Designing a nanobody against a DUF4384 domain

The target was a DUF4384 domain-containing protein from Pseudomonadota.

Target sequence: MEKDDTRRAMSYNAAVEAGLEPRTYEFKNVPEGVWAARLDFKVWSNKSAAGHLRCYFTSHADNSRYLLSAFRPTQPGSRRYSPKDDGIDFSQPGLNGQSFLLEVGRTAKGIVSWIGAEFDEDA

Starting nanobody, numbered sequentially along the chain: QVQLQESGGGLVQAGGSLRLSCAASGSNFDNLEFDWDRQAPGKQRELVATILINGLTDYADSVKGRFTISRDNAKNTVYLQMNSLKPEDTAVYYCNAELVNIFDDNNNYWGQGTQVTVSS

Here is the predicted structure of the unmutated complex.
């Protein structure tokens, strides 16, 4: 089906049958720096229409699994779901299975967060 | 299960401030992402603010710069600091929580709401 490769919540058994294992993804202790990863899948938050896009990655270095979330940017006119205003729009179709160089750093408040991404054609 | 209890609403003059609290119990607070939503009479419910597990936040355009969402994992509580209140902010404010990394229709929880009334 349907329209795209993103999904909201489904039963645990249905997720496992589709090969999705969201419980294996770390989301509290994401490493800082630049690291290469494959995008495994994306899920919209189970909230109202202004939510965010959860992106699930497997690191190429050690196969660790991490969750990073993309918001709609604050810049006027942007409709991207990206770690930065002029970045890759992770809501677009066709990204699952592709590799990226992810940048994780700190916000002005010192929060470790997803701050950049580029396609990684060498992976 | 997760239970959410909002508090801190009330009547305030335009230009004033209020701080809402949402106390969570019953489940892994650290695995929850939170929203504050609001619904004014005769209008659809709208997202006001969201806070992720890692502390990242986002806001509706109508409240940016005036409202701040925060979480205190030690107290299992989420806050909404509302400054420079306008009559247009009058609404029932709801806390919403979602369990991250669980694909289940029952991973989303709502509080009962707290009334905020801003007088001109």

All structures and binding effects described here were predicted by computation, and none was measured.

The first round applied N31Y/D104F/N106D to the starting nanobody. In CDR1, N31 had packed on target F27 and hydrogen-bonded to target K28. In CDR3, D104 had grazed target M10, and N106 had no steady partner. The combination was predicted to improve binding and became the baseline, the best design so far. Y31 kept the F27 contact, F104 brushed target Y12 and V16, and D106 remained free. The hydrogen bond to K28 disappeared, but nanobody D30 gained a salt bridge to that lysine. Aromatic rings may suit these nonpolar neighbors, although no single mutation could be credited.

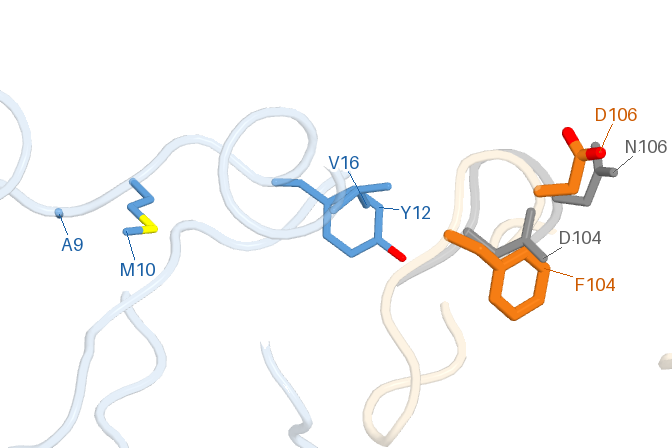
D104F and N106D are shown near target A9, M10, Y12 and V16, with old side chains gray, new ones orange and target residues blue. Only one of the repeated predictions is pictured each time, with dashes for its possible hydrogen bonds; the text goes by what most predictions agree on, which may be fewer bonds.

G55Y replaced a CDR2 glycine that lay at the edge of target I111. It was predicted to impair binding severely. The variant could not be placed confidently on the target, and a bulky, rigid ring may have been hard to accommodate there.

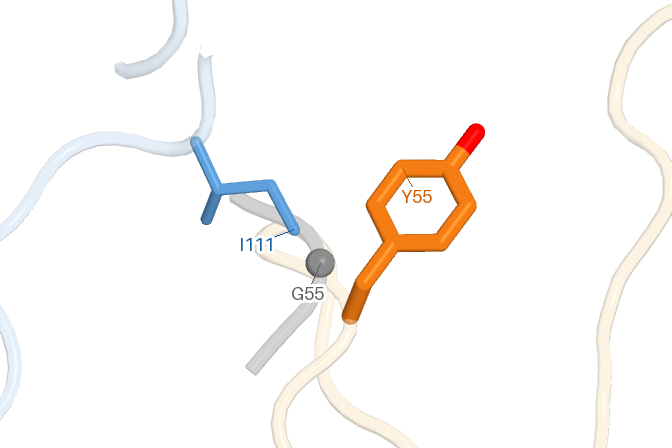
G55Y is shown beside target I111.

E33Y altered a CDR1 glutamate that hydrogen-bonded to target H52 and formed a salt bridge with target R54. Predicted binding was greatly impaired, and no reliable pose emerged. Tyrosine can form hydrogen bonds, but it is larger and probably could not replace the negative charge facing the arginine.

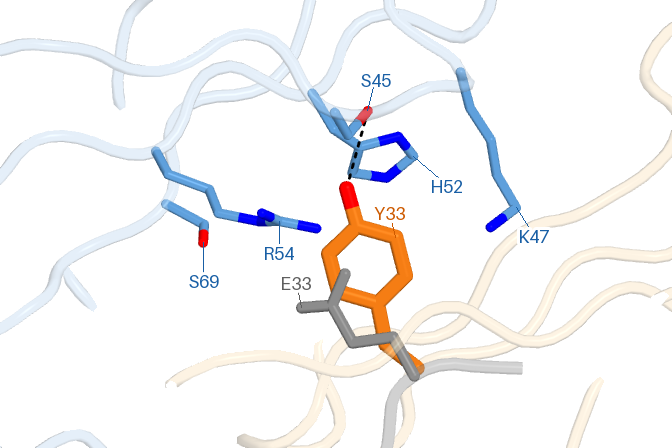
E33Y is shown with target K47, H52 and R54.

The next round combined G55R/F104E/D105G. G55 lightly touched target I111, F104 brushed target Y12 and V16, and D105 in CDR3 had no lasting contact. Predicted binding was essentially unchanged, and the baseline was retained. R55 still grazed I111, neither E104 nor G105 engaged the target, and nanobody F103 lost its packing on target F41. Glycine was apparently not essential at position 55, at least in this combination; flexible arginine may have found room where tyrosine could not.

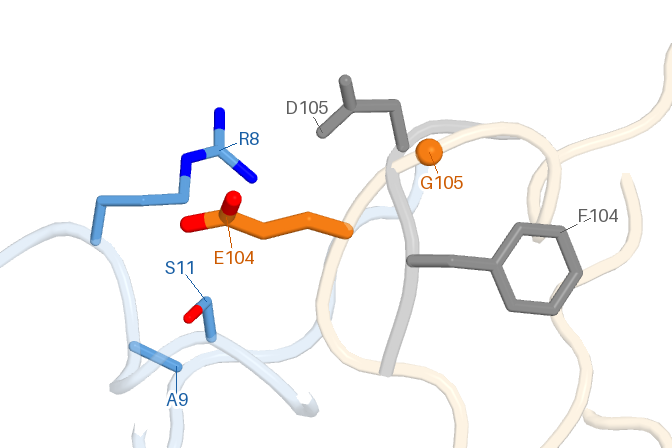
F104E and D105G are shown near target R8, A9 and S11, with the old nanobody laid onto the new pose.

F103V changed a CDR3 residue that packed against target Y12, A15, P22, F41 and V43. The mutation was predicted to impair binding and left the pose uncertain. Valine is also hydrophobic, but was probably too small to span this broad nonpolar patch.

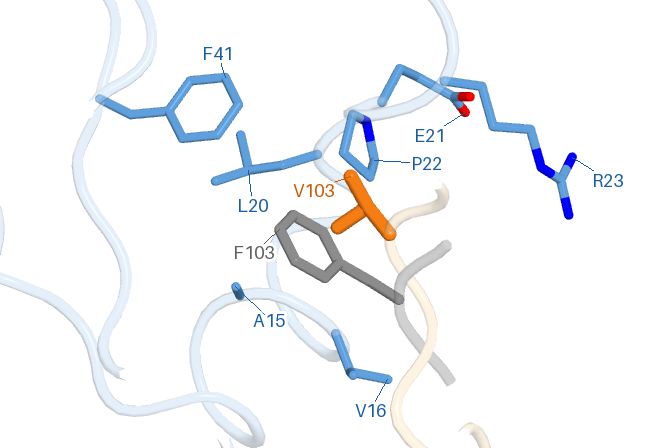
F103V is shown near target A15, P22 and F41, with the variant laid onto the earlier pose.

In CDR2, L52E replaced a leucine resting on target H52. A large impairment of binding was predicted, with no dependable pose. The likely cost was exchanging nonpolar packing against the ring for a charge that prefers water.

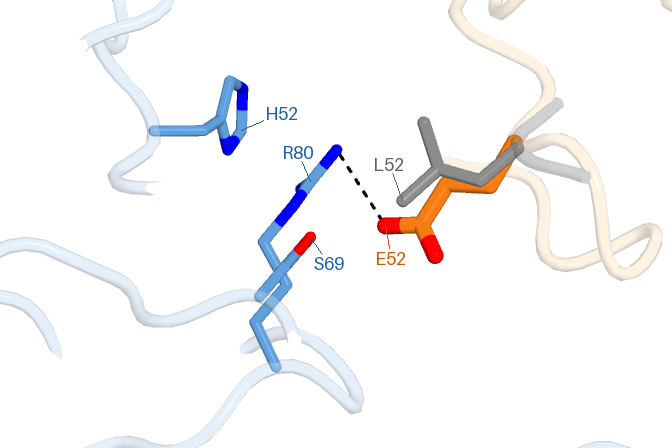
L52E is shown with target H52, S69 and R80.

I102N altered a CDR3 isoleucine that made only glancing contact with target R23. It was predicted to impair binding strongly, and the complex could not be modelled with confidence. So slight a contact did not explain the result, and the isoleucine may instead have helped shape the loop.

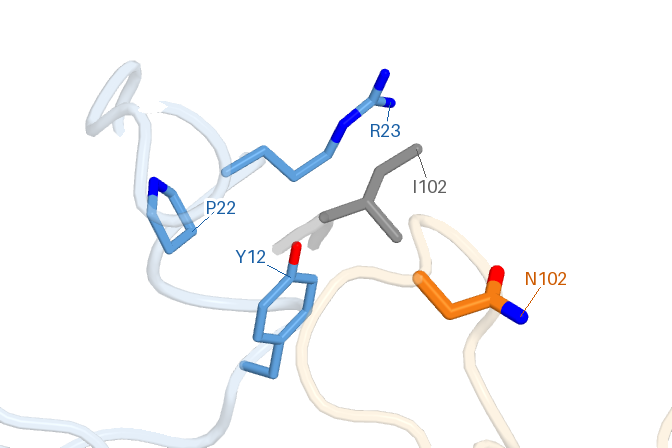
I102N is shown near target Y12, P22 and R23.

Farther along CDR3, N108D changed a residue that skimmed target N46 and K47. Binding was predicted to be impaired, and the pose became uncertain. A carboxylate near a lysine might have seemed attractive, and the contacts offered no clear reason for the loss.

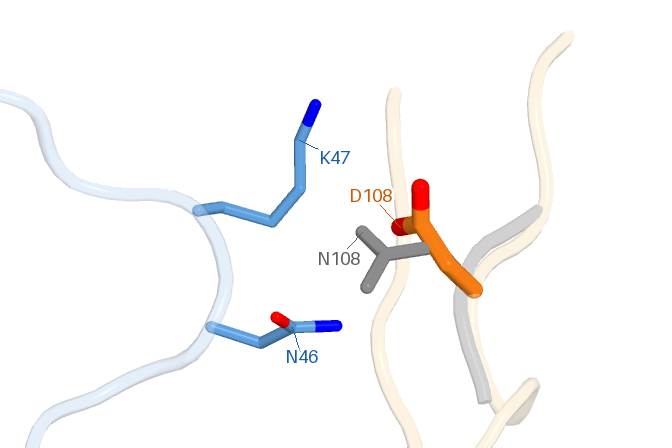
N108D is shown beside target N46 and K47, with the variant laid onto the earlier pose.

I53P replaced a CDR2 isoleucine packed on target F27. Predicted binding was badly impaired, and no convincing pose was found. Proline offers less reach and restricts the backbone, so it may have disturbed both the packing and the loop.

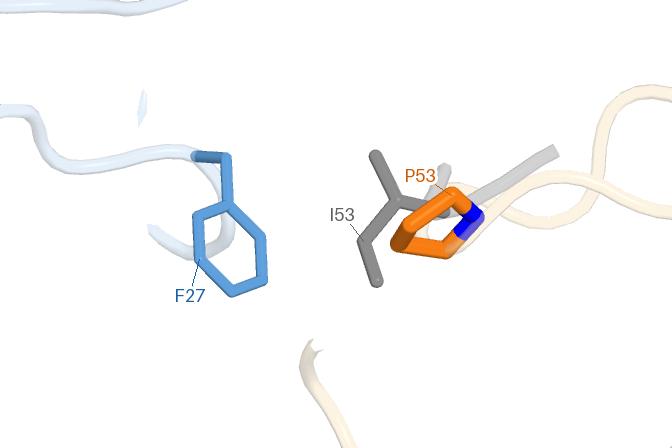
I53P is shown beside target F27, with the variant laid onto the earlier pose.

L56S shortened a CDR2 side chain that lightly touched target T107, I111 and S113. This mutation was predicted to impair binding greatly, leaving the nanobody without a reliable placement. Leucine may have shielded this strand surface more than its light contacts suggested.

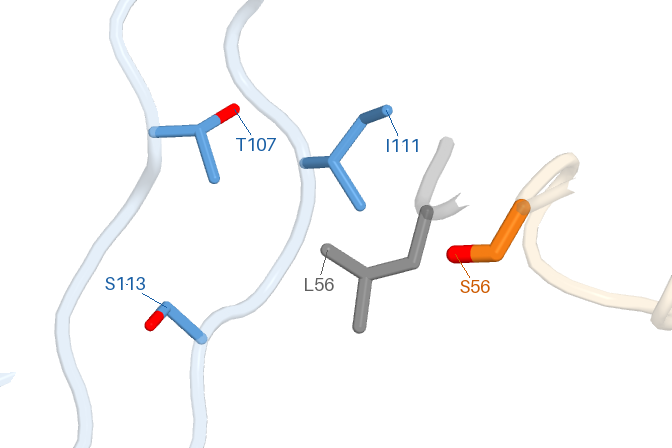
L56S is shown with target T107, I111 and S113.

The following round introduced T50D/N96Q/F103L. T50 in CDR2 had no steady contact, N96 in CDR3 grazed target K47, and F103 occupied the patch around target P22, F41 and V43. Together they were predicted to impair binding severely, and the pose was unresolved. Loss of the aromatic ring was a plausible cause, given F103V, but either of the other mutations could have contributed.

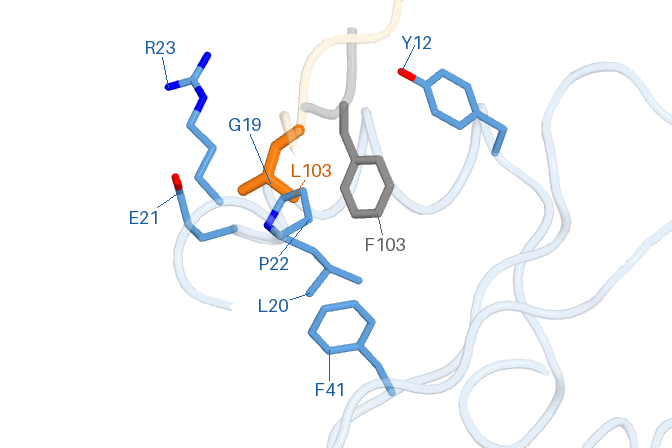
F103L is shown near target Y12, P22 and F41, with the variant laid onto the earlier pose.

D35W replaced a CDR1 aspartate that, in the baseline, only just reached target K47. It was predicted to improve binding greatly and was carried forward. W35 packed on K47, and the pose shifted. Nanobody D30 now packed on target F27, Y31 hydrogen-bonded to target E26, and E33 packed on target H52, while nanobody E98 and N107 lost contacts with target N46. Lysine has a long hydrocarbon stem as well as a charge, and a broad indole ring probably suited it better than a poorly engaged carboxylate. The repositioning may have supplied part of the gain.

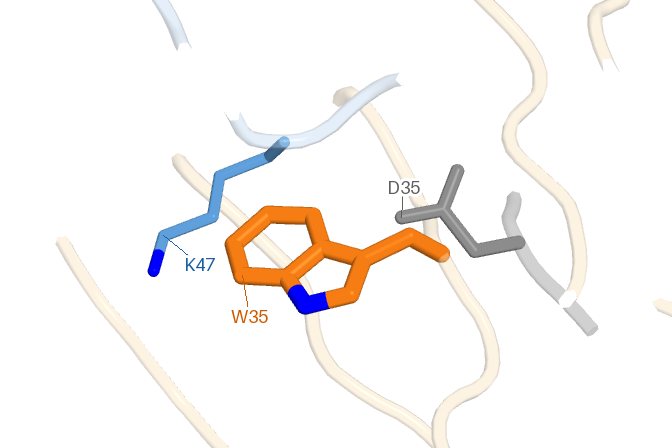
D35W is shown beside target K47.

I102T changed the CDR3 isoleucine, which now packed on target P22. Improved binding was predicted, and this variant became the baseline. T102 made only light contact with target R23 and T24, so direct packing did not explain the gain. Threonine, like isoleucine and unlike asparagine, branches at its beta carbon and may have preserved the loop's shape with less bulk. Asparagine, however, had been tried before the pose shifted.

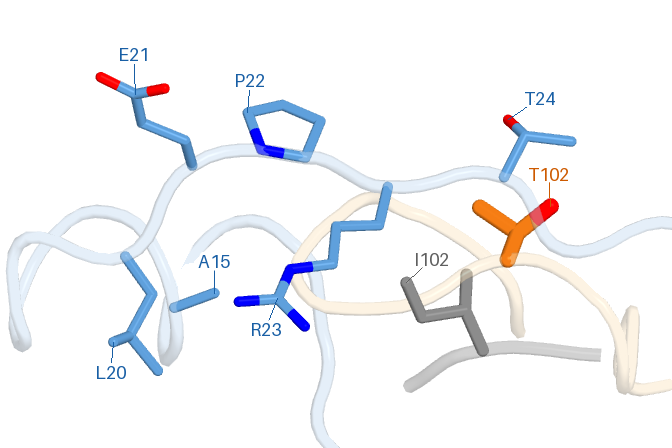
I102T is shown near target P22, R23 and T24.

T50S/I53R/D58V then changed CDR2. T50 packed on target K47 and S48 and hydrogen-bonded to the K47 backbone. I53 packed on target F27 and L67, while D58 hydrogen-bonded to the backbone of target A49 and A50 and lay against target F71. The set was predicted to impair binding sharply and gave no trustworthy pose. Valine could not make the aspartate's hydrogen bonds, arginine brought charge to a nonpolar site, and serine lacked threonine's methyl group. Any of these could have been responsible.

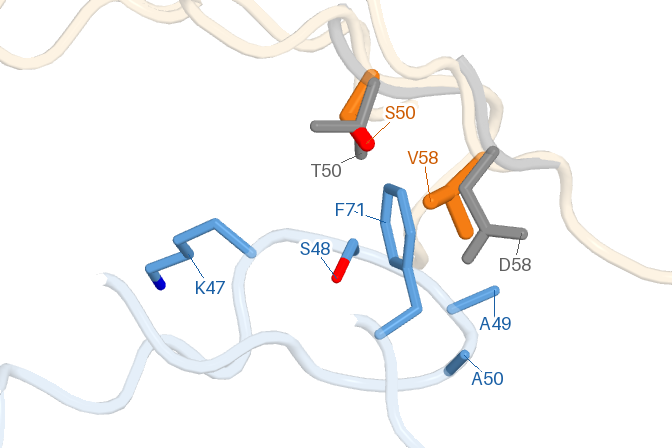
T50S and D58V are shown near target K47, A49, A50 and F71, with the variant laid onto the earlier pose.

Another round combined L52V/F103T/D106N. L52 packed on target H52 and F71, and D106 had no steady partner. F103 packed on target Y25, F41, V43 and Y56 and shared a backbone hydrogen bond with target R23. Binding was predicted to be heavily impaired. V52 retained its partners, and N106 grazed target S11. T103 hydrogen-bonded to R23 and packed on R23 and F41, but no longer reached Y25, V43 or Y56. Nanobody E33, L47 and L56 also lost packing. The poorly filled aromatic patch was a likely cause, though it was not tested separately.

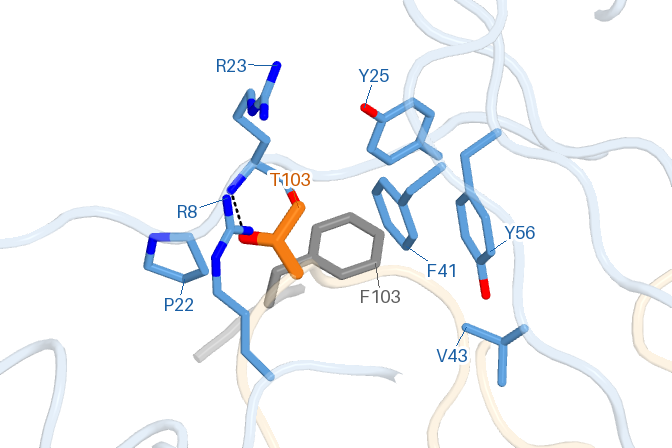
F103T is shown with target R23, Y25, F41, V43 and Y56.

N101R replaced a CDR3 asparagine that packed on target F27 and shared a backbone hydrogen bond with target Y25. The prediction was for impaired binding. R101 kept the backbone bond but packed on target T24 instead of F27, and nanobody L56 lost its packing on target I111. The compact asparagine probably fitted against F27 better than the long, charged arginine.

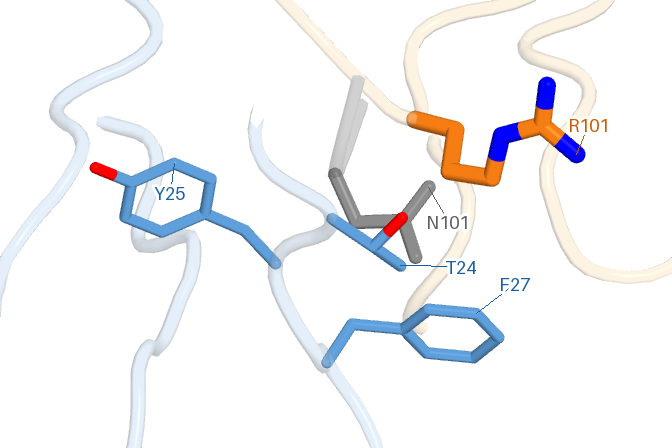
N101R is shown with target T24, Y25 and F27.

The best design overall carried N31Y/D35W/I102T/D104F/N106D. It had a confidently modelled interface and was predicted to bind far better than the starting nanobody.

Final sequence: QVQLQESGGGLVQAGGSLRLSCAASGSNFDYLEFWWDRQAPGKQRELVATILINGLTDYADSVKGRFTISRDNAKNTVYLQMNSLKPEDTAVYYCNAELVNTFFDDNNYWGQGTQVTVSS

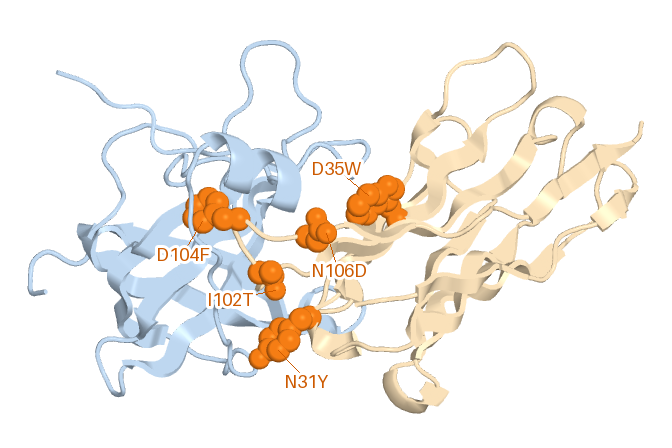
The final complex is shown with the target pale blue, the nanobody pale orange and side chains that differ from the start as orange spheres.

The predictions favored a nanobody that covered this target's nonpolar surfaces while keeping selected polar anchors. Tryptophan at nanobody position 35 suited target K47, and phenylalanine at 103 suited the patch of target Y25, F41, V43 and Y56. Hydrophobic L52, I53 and L56 in CDR2 covered target H52, F71, F27, L67 and I111, with nanobody Y31, V100 and a compact N101 also gathered around F27. Acidic nanobody residues 33 and 98 paired with target R54, while T50 and D58 hydrogen-bonded to the target loop from K47 to A50. CDR3 shared backbone hydrogen bonds with target R23 and Y25, and threonine was preferred at its position 102.

The predictions argued against shrinking nanobody F103 or L56, removing the charge at 33, or adding charge at 52, 101 or 108. They also disfavored proline at 53, tyrosine at 55 and asparagine at 102, the last two showing that even a position with little target contact could be sensitive to mutation.